Engineer: A lone tryptophan sits among the tyrosines and charged side chains of this site, on a rhodanese-like domain-containing protein from Cytophagales.

The target sequence is: MEKRKIICIVLLALTYSACAQTEYDRKLKSLYRNSVKTIKPADLKELVTKGEKITILDTRAPEEFSVSHLKGAQFLNYDSYSTEDLKKLPKNEKIIVYCSVGYRSERVGEKLQKLGYQNVYNIYGGIFEWKNEGMPVVNRQNQLTDSVHTYNKNWSKWLTRGVKVY

The starting minibinder is: QDREEAFEAVRRRLRRRYRRRLRQDIEFEERFDREAEELEEPFLSGTVTARQLARAIDSLMSQ

Modelled complex:
């Protein structure tokens, strides 16, 4: 029983995880206009590790940001931001936008591109994908936390790691 | 500049009005954003007033 049963259990768990990611990728495909280039969480982490000068812009709601966000992210309230808020961002470095799954941030990225920002990237799968890949988030006190706001209850299924808040 | 700020003010007000539904229904949020995007240039050019912009979005969101 032992080795064959353990191998089967591990294989079943691996296929279940792959199916869940495939469903998430399919949902993202239905939401994205593909108007803004994407960057994978692992590639963004590499840029940060190399010390590349970037701006990370959290384009969610205040209550979402307060639960947790990427370390160093600047907050932009999607419901109320202005063009003047966007014009303050530096034009000579990469601007990385994200939200929960990448929909809202794609809209902000489009606006930035219209304003002449040439190096705008949307985090593929948003903070959900970031957390699902095991990457860290911080609260407002800049302390590591396992909590992520999932936008609502229905969308919480797309977050597969951490503590869901909605 | 003034009309741009006025557009943003109308957008903020309408997003507040529809916040619950926007938060619960992504297809509704996508439709809201698309409609607002299509009406932005008519508003900025003066073809549409702030009241007309709000009414047009409200009418579209009721379909």

How do they meet?

Analyst: The structures and outcomes here all come from a model, so they are plausible but untested. The binder's first helix runs past the target's Thr83, Ser80, Asp79 and Tyr78 toward Tyr151. Its second helix lies against the target's Trp155 and Tyr103 and continues toward Lys111.

Engineer: What does changing the binder's arginine 17 to lysine do?

Analyst: It is predicted to be helpful, and this variant becomes the incumbent, the design to beat. Position 17 is in the first helix, and neither side chain makes a steady contact with the target, so the contacts don't explain the gain.

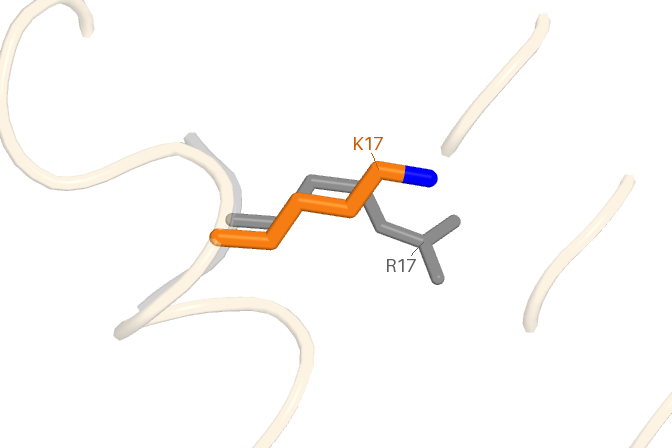
Arginine 17 to lysine, with no target residue near enough to draw; in close-ups the old side chain is gray, the new one orange and target residues blue. Throughout, dashed lines are the polar contacts of just the one model drawn; some don't hold up in repeat predictions, and the text doesn't count them.

Engineer: And arginine 23 to phenylalanine?

Analyst: That scores far below the incumbent. Arg23, late in the first helix, forms a salt bridge with the target's Glu63, rests against Tyr151 and hydrogen-bonds through its backbone to Asn152. With phenylalanine, the model cannot place the binder reliably. A purely nonpolar ring may be a poor substitute in such polar surroundings.

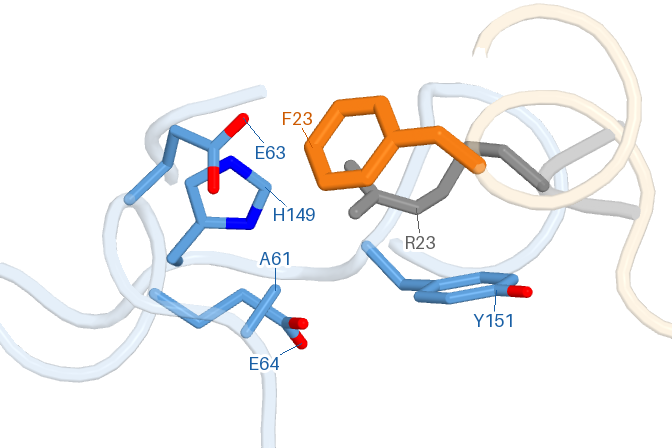
Arginine 23 to phenylalanine, with the target's Glu63, Glu64 and Tyr151.

Engineer: What about arginine 23 to glycine?

Analyst: It also comes out far behind in the prediction, with no dependable binding arrangement. Glycine leaves no side chain to reach the target's Glu63 or cover Tyr151, and its flexibility may loosen the helix as well.

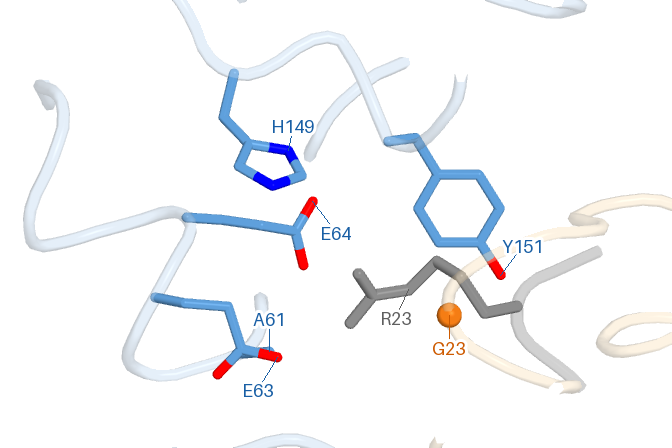
Arginine 23 to glycine, with the target's Ala61, Glu63 and Tyr151.

Engineer: In the second helix, how does glutamate 29 to lysine fare?

Analyst: It is predicted to be very harmful. Glu29 lies against the target's Tyr103 and hydrogen-bonds to Tyr151, whereas the lysine variant has no trustworthy placement. The target's Arg104 is nearby, so I suspect that a positive charge is unwelcome here.

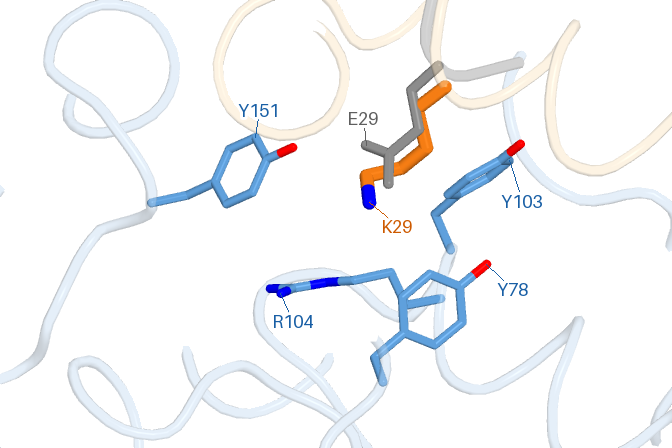
Glutamate 29 to lysine, with the target's Tyr103, Arg104 and Tyr151.

Engineer: Suppose we change arginine 15 to methionine.

Analyst: The variant scores far below the incumbent. Arg15, midway along the first helix, packs against the target's Tyr78 and Asp79 and forms a salt bridge with that aspartate. Methionine offers length without charge, and the model no longer settles on a complex. The charge pairing probably matters.

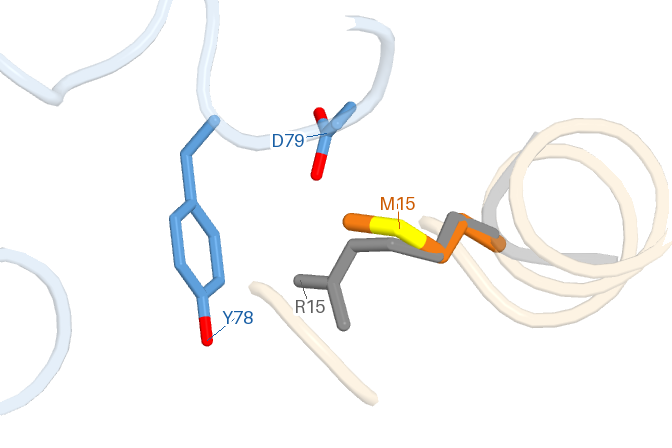
Arginine 15 to methionine, with the variant laid onto the earlier design's pose beside the target's Tyr78 and Asp79.

Engineer: What happens with arginine 23 to tyrosine together with aspartate 33 to glutamate?

Analyst: The pair comes out far behind in the prediction, and the binder's position becomes uncertain. Besides giving up Arg23's salt bridge, it alters the binder's Asp33, which hydrogen-bonds from the second helix to the target's Tyr78 and Tyr103. Glutamate keeps the charge but may overshoot those partners. This variant cannot tell us which change is responsible.

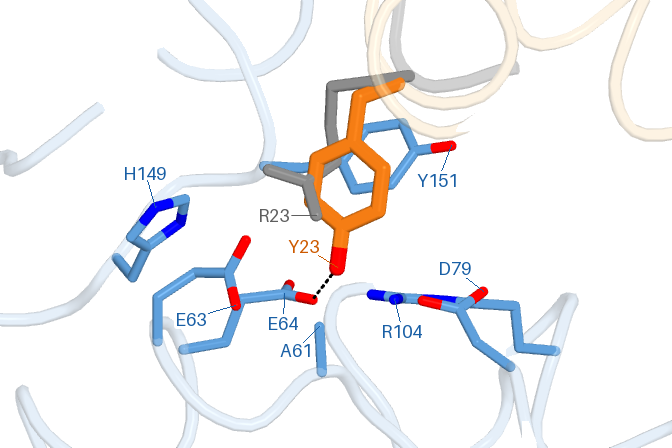
Arginine 23 to tyrosine, with the target's Glu63, Asp79, Arg104 and Tyr151.

Engineer: And glutamate 4 to glutamine with glutamate 29 to methionine?

Analyst: Together they are predicted to be helpful, and both enter the incumbent. Met29 gives up the hydrogen bond to the target's Tyr151 and instead packs against Tyr103, Arg104 and Tyr151. A flexible, neutral side chain plausibly fits among those rings without the repulsion lysine would meet. The binder's Asp33 also gains packing against the target's Tyr78.

Near the start of the first helix, Gln4 only grazes the target's Thr83 and Lys111, where Glu4 hydrogen-bonds to Thr83. The contacts make methionine the more tempting explanation, but neither change is tested alone.

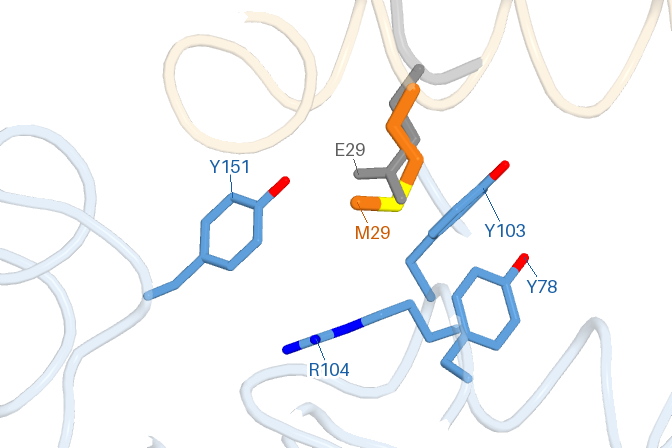
Glutamate 29 to methionine, with the target's Tyr103, Arg104 and Tyr151.

Engineer: How does arginine 15 to asparagine compare?

Analyst: It scores below the incumbent. Asn15 still touches the target's Asp79, but loses the salt bridge and the packing against Tyr78. The binder's Arg11 also loses its hydrogen bonds to the backbone of those residues, and its Asp33 no longer packs against Tyr78. With methionine behind too, I infer that this position needs arginine's charge, perhaps along with its reach.

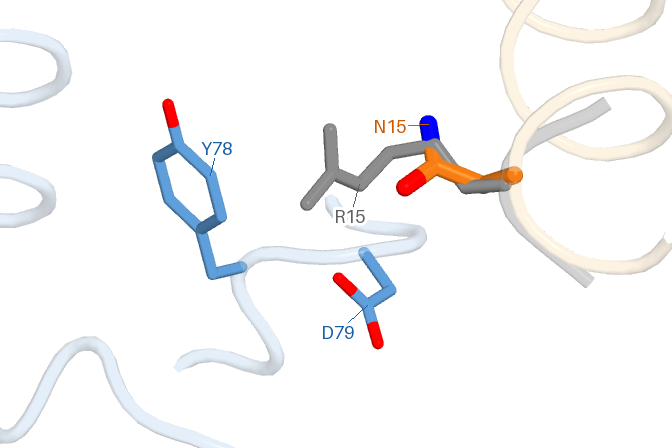
Arginine 15 to asparagine, with the target's Tyr78 and Asp79.

Engineer: What about isoleucine 26 to proline and glutamate 40 to glutamine?

Analyst: That combination is predicted to be harmful. Ile26, early in the second helix, fits against the target's Tyr103 and Trp155, while proline keeps only the tryptophan. Farther along, Gln40 merely brushes the target's Lys111, replacing a salt bridge. Either less coverage of the aromatic surface or the lost charge pairing could account for it.

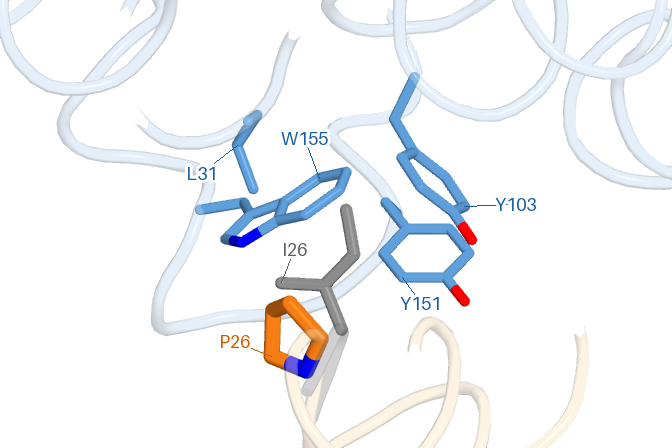
Isoleucine 26 to proline, with the target's Leu31, Tyr103 and Trp155.

Engineer: Next is glutamate 8 to aspartate with arginine 23 to tyrosine. Where does it land?

Analyst: It comes out ahead in the prediction, and both changes are carried forward. In the first helix, Asp8 preserves glutamate's packing against the target's Ser82 and its hydrogen bonds to Thr83. Tyr23 gives up the salt bridge to Glu63, but packs against the target's Ala61, Asp79 and Tyr151, hydrogen-bonds to Asp79 and Arg104, and keeps the backbone bond to Asn152. Its hydroxyl can both donate and accept, which suits an acid and a base lying together.

Elsewhere on the binder, Arg19 gains a salt bridge to the target's Asp79 and Gln4 bonds to Thr83, though Arg11 loses its bond to Asp79's backbone. The earlier Tyr23 variant carries Glu33 and lacks Gln4, Asp8 and Met29, so tyrosine's value seems to depend on context, and it cannot take sole credit.

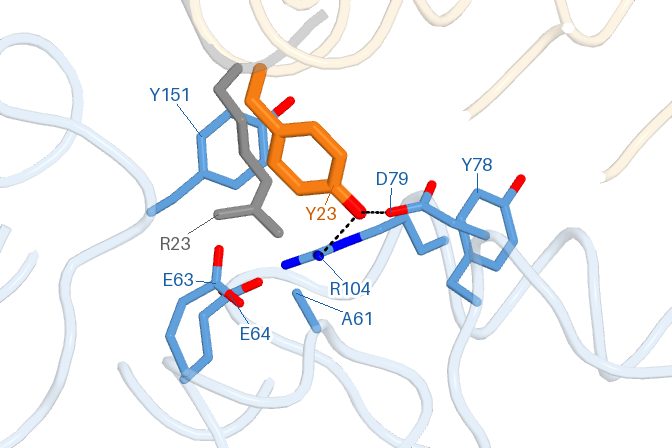
Arginine 23 to tyrosine, with the target's Ala61, Asp79, Arg104 and Tyr151.

Engineer: Does glutamine 1 to methionine matter?

Analyst: It is predicted to be harmless but no better, so the incumbent stays. At the binder's tip, Gln1 only skims the target's Glu84 and Lys87, and methionine makes no lasting contact. There seems to be little to lose there.

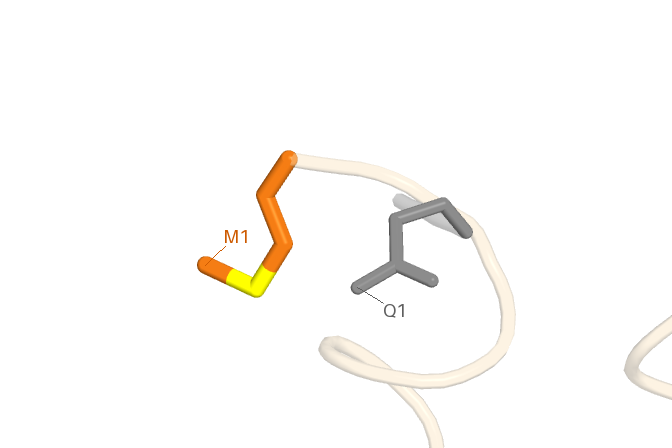
Glutamine 1 to methionine, with the old binder laid onto the new pose and no target residue near enough to draw.

Engineer: And glutamate 41 to valine?

Analyst: It scores about level with the incumbent and is not kept. Although it follows Glu40 in the second helix, position 41 has no steady hold on the target with either side chain.

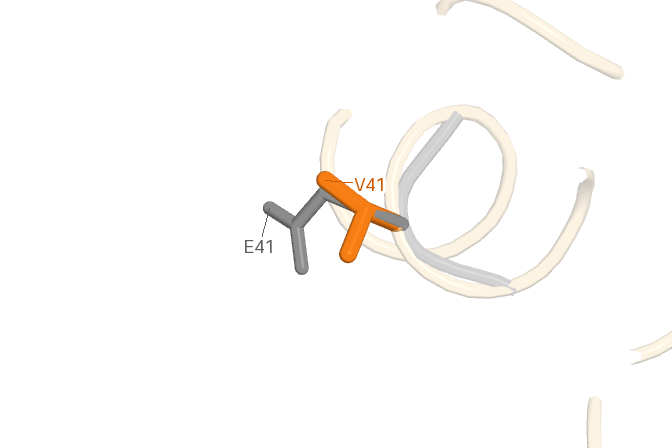
Glutamate 41 to valine, with no target residue near enough to draw.

Engineer: What of glutamine 24 to alanine plus glutamate 30 to glutamine?

Analyst: The prediction has them roughly even with the incumbent, which remains. Position 24 is at the fringe of the target's Asn152 either way. Gln30 lies against the target's Tyr103 just as glutamate does, suggesting that this contact depends more on shape than charge.

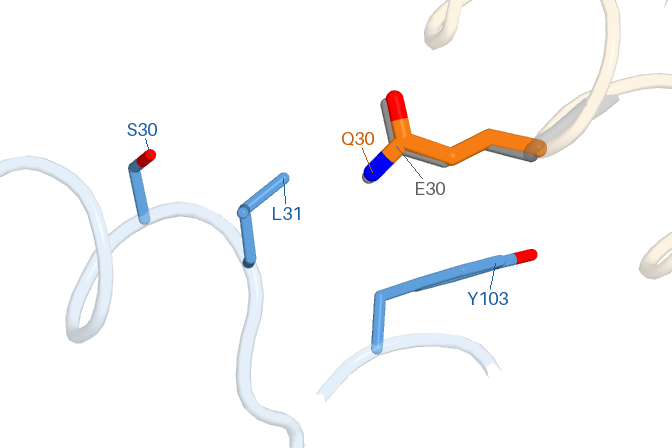
Glutamate 30 to glutamine, with the target's Ser30, Leu31 and Tyr103.

Engineer: How about alanine 6 to glutamine and phenylalanine 43 to leucine?

Analyst: They are predicted to be harmless, without earning a place. These positions, one in each of the first two helices, stay off the interface before and after. The binder's Arg11 picks up packing against the target's Tyr81, with no evident benefit.

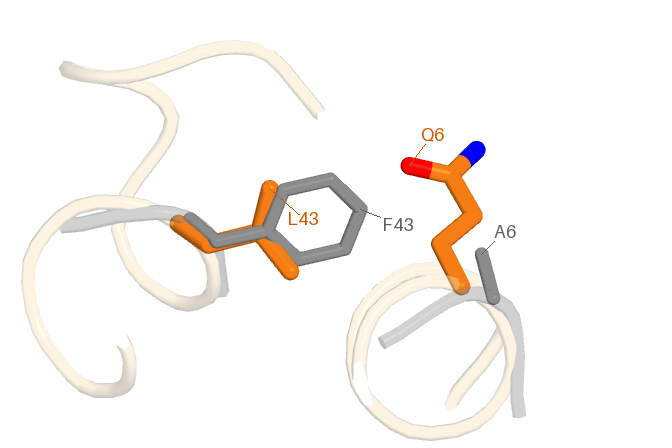
Alanine 6 to glutamine and phenylalanine 43 to leucine, with no target residue near enough to draw.

Engineer: What follows from tyrosine 23 to phenylalanine with glutamate 40 to tyrosine?

Analyst: The variant scores below the incumbent. Phe23 packs against the target's Ala61, Glu64 and Tyr151 and keeps the backbone bond to Asn152, but it has no hydroxyl to bond with Asp79 and Arg104. Tyr40 hardly reaches the target's Lys111, so that salt bridge goes too. Both losses are plausible causes, and they cannot be separated here.

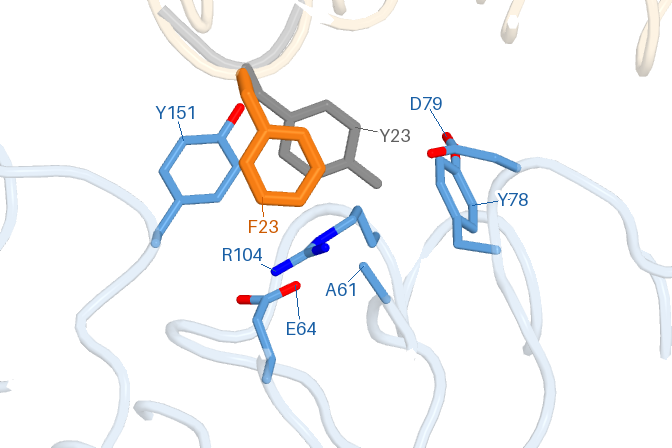
Tyrosine 23 to phenylalanine, with the target's Ala61, Asp79, Arg104 and Tyr151.

Engineer: And leucine 22 to lysine?

Analyst: It is predicted to be very harmful. Leu22 hydrogen-bonds through its backbone to the target's Tyr151, while Lys22 has no steady contact. The neighboring Tyr23 loses its packing against the target's Ala61 and its bond to Asp79, and the binder's Arg12 loses its bond to Ser80. Lysine has the same backbone, so the effect is presumably indirect: leucine may hold this end of the helix in position.

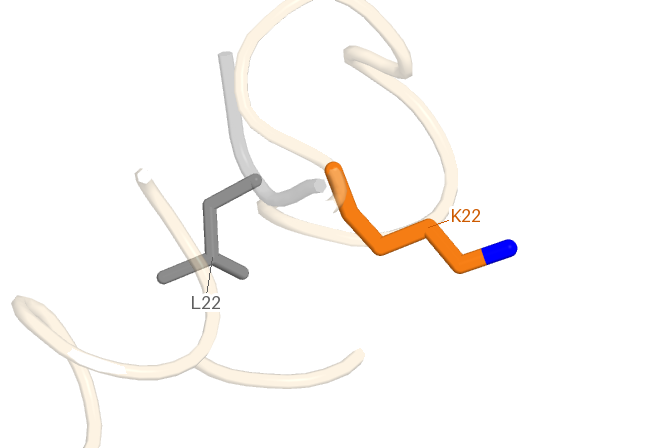
Leucine 22 to lysine, with the old binder laid onto the new pose and no target residue near enough to draw.

Engineer: What do arginine 12 to alanine and arginine 34 to aspartate do?

Analyst: They come out about even in the prediction, so neither is adopted. Ala12 still touches the target's Ser80 but loses the hydrogen bond to its backbone. The binder's Arg34 sits near a like charge, the target's Arg33, whereas Asp34 forms salt bridges with that arginine and Arg107. The binder's Glu37 also pairs with Arg107. The gains and loss may cancel, or these contacts may matter little.

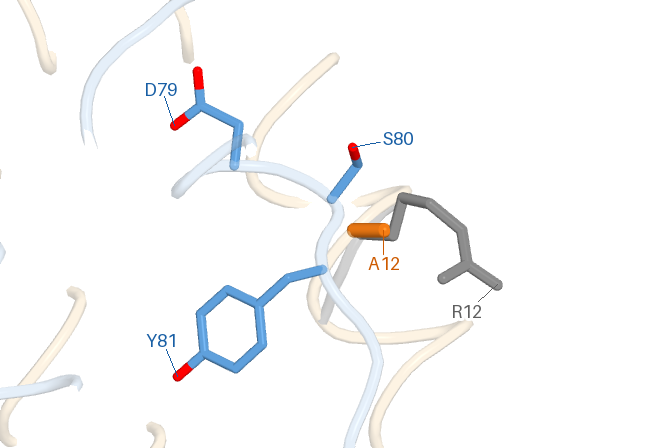
Arginine 12 to alanine, with the target's Asp79, Ser80 and Tyr81.

Engineer: And glutamine 4 to glycine with aspartate 33 to glycine?

Analyst: That scores below the incumbent. Gly4 loses contact with the target's Thr83. Gly33 gives up the hydrogen bonds to the target's Tyr78 and Tyr103, only grazing the latter, and the binder's Ile26 slips off Tyr103 too. New salt bridges, including the binder's Asp8 with the target's Lys111, do not make up the difference. Glycine can also destabilize helices, so the cost could come from either position.

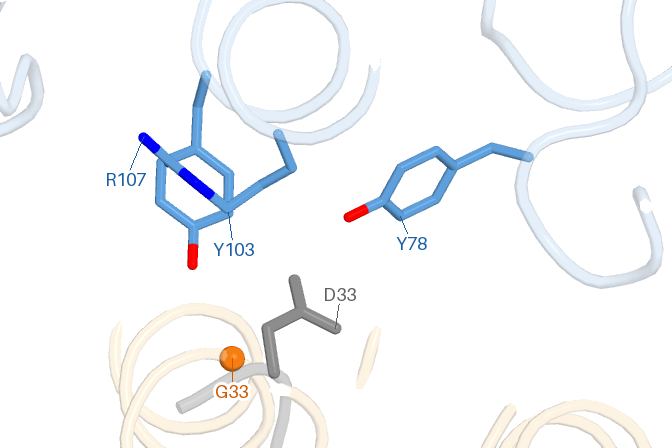
Aspartate 33 to glycine, with the target's Tyr78, Tyr103 and Arg107.

Engineer: Which design is best overall?

Analyst: The one carrying Gln4, Asp8, Lys17, Tyr23 and Met29. It comes out far ahead of the start in the prediction, with a confidently modelled interface.

Its sequence is: QDRQEAFDAVRRRLRRKYRRRLYQDIEFMERFDREAEELEEPFLSGTVTARQLARAIDSLMSQ

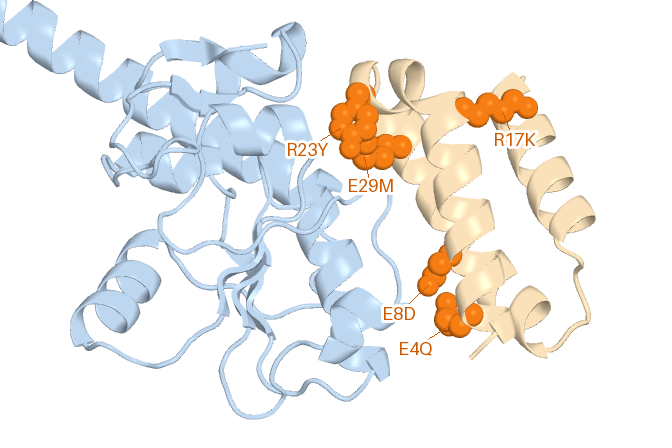
The whole final complex, with the target pale blue, the binder pale orange and side chains that differ from the start as orange spheres.

Engineer: So what does this target want from a binder?

Analyst: The predictions favor arginine at binder position 15, paired with the target's Asp79, and leucine at 22, apparently for positioning. In the final context, they favor tyrosine at 23, linking the target's Asp79 and Arg104, and neutral methionine at 29, against Tyr103 and Tyr151.

The evidence is less direct, because it comes from paired changes, for the binder's Ile26 against the target's Trp155 and Tyr103, its Asp33 between the target's Tyr78 and Tyr103, and its Glu40 opposite Lys111. The same goes for polar side chains at 4 and 8 facing the target's Thr83. Binder positions 1, 6, 12, 24, 30, 34, 41 and 43 appear to tolerate the changes tried.

The predictions argue against removing the charge at 15, placing lysine at 22 or 29, and using glycine or phenylalanine at 23. More tentatively, they discourage proline at 26 and replacing the acids at 33 and 40.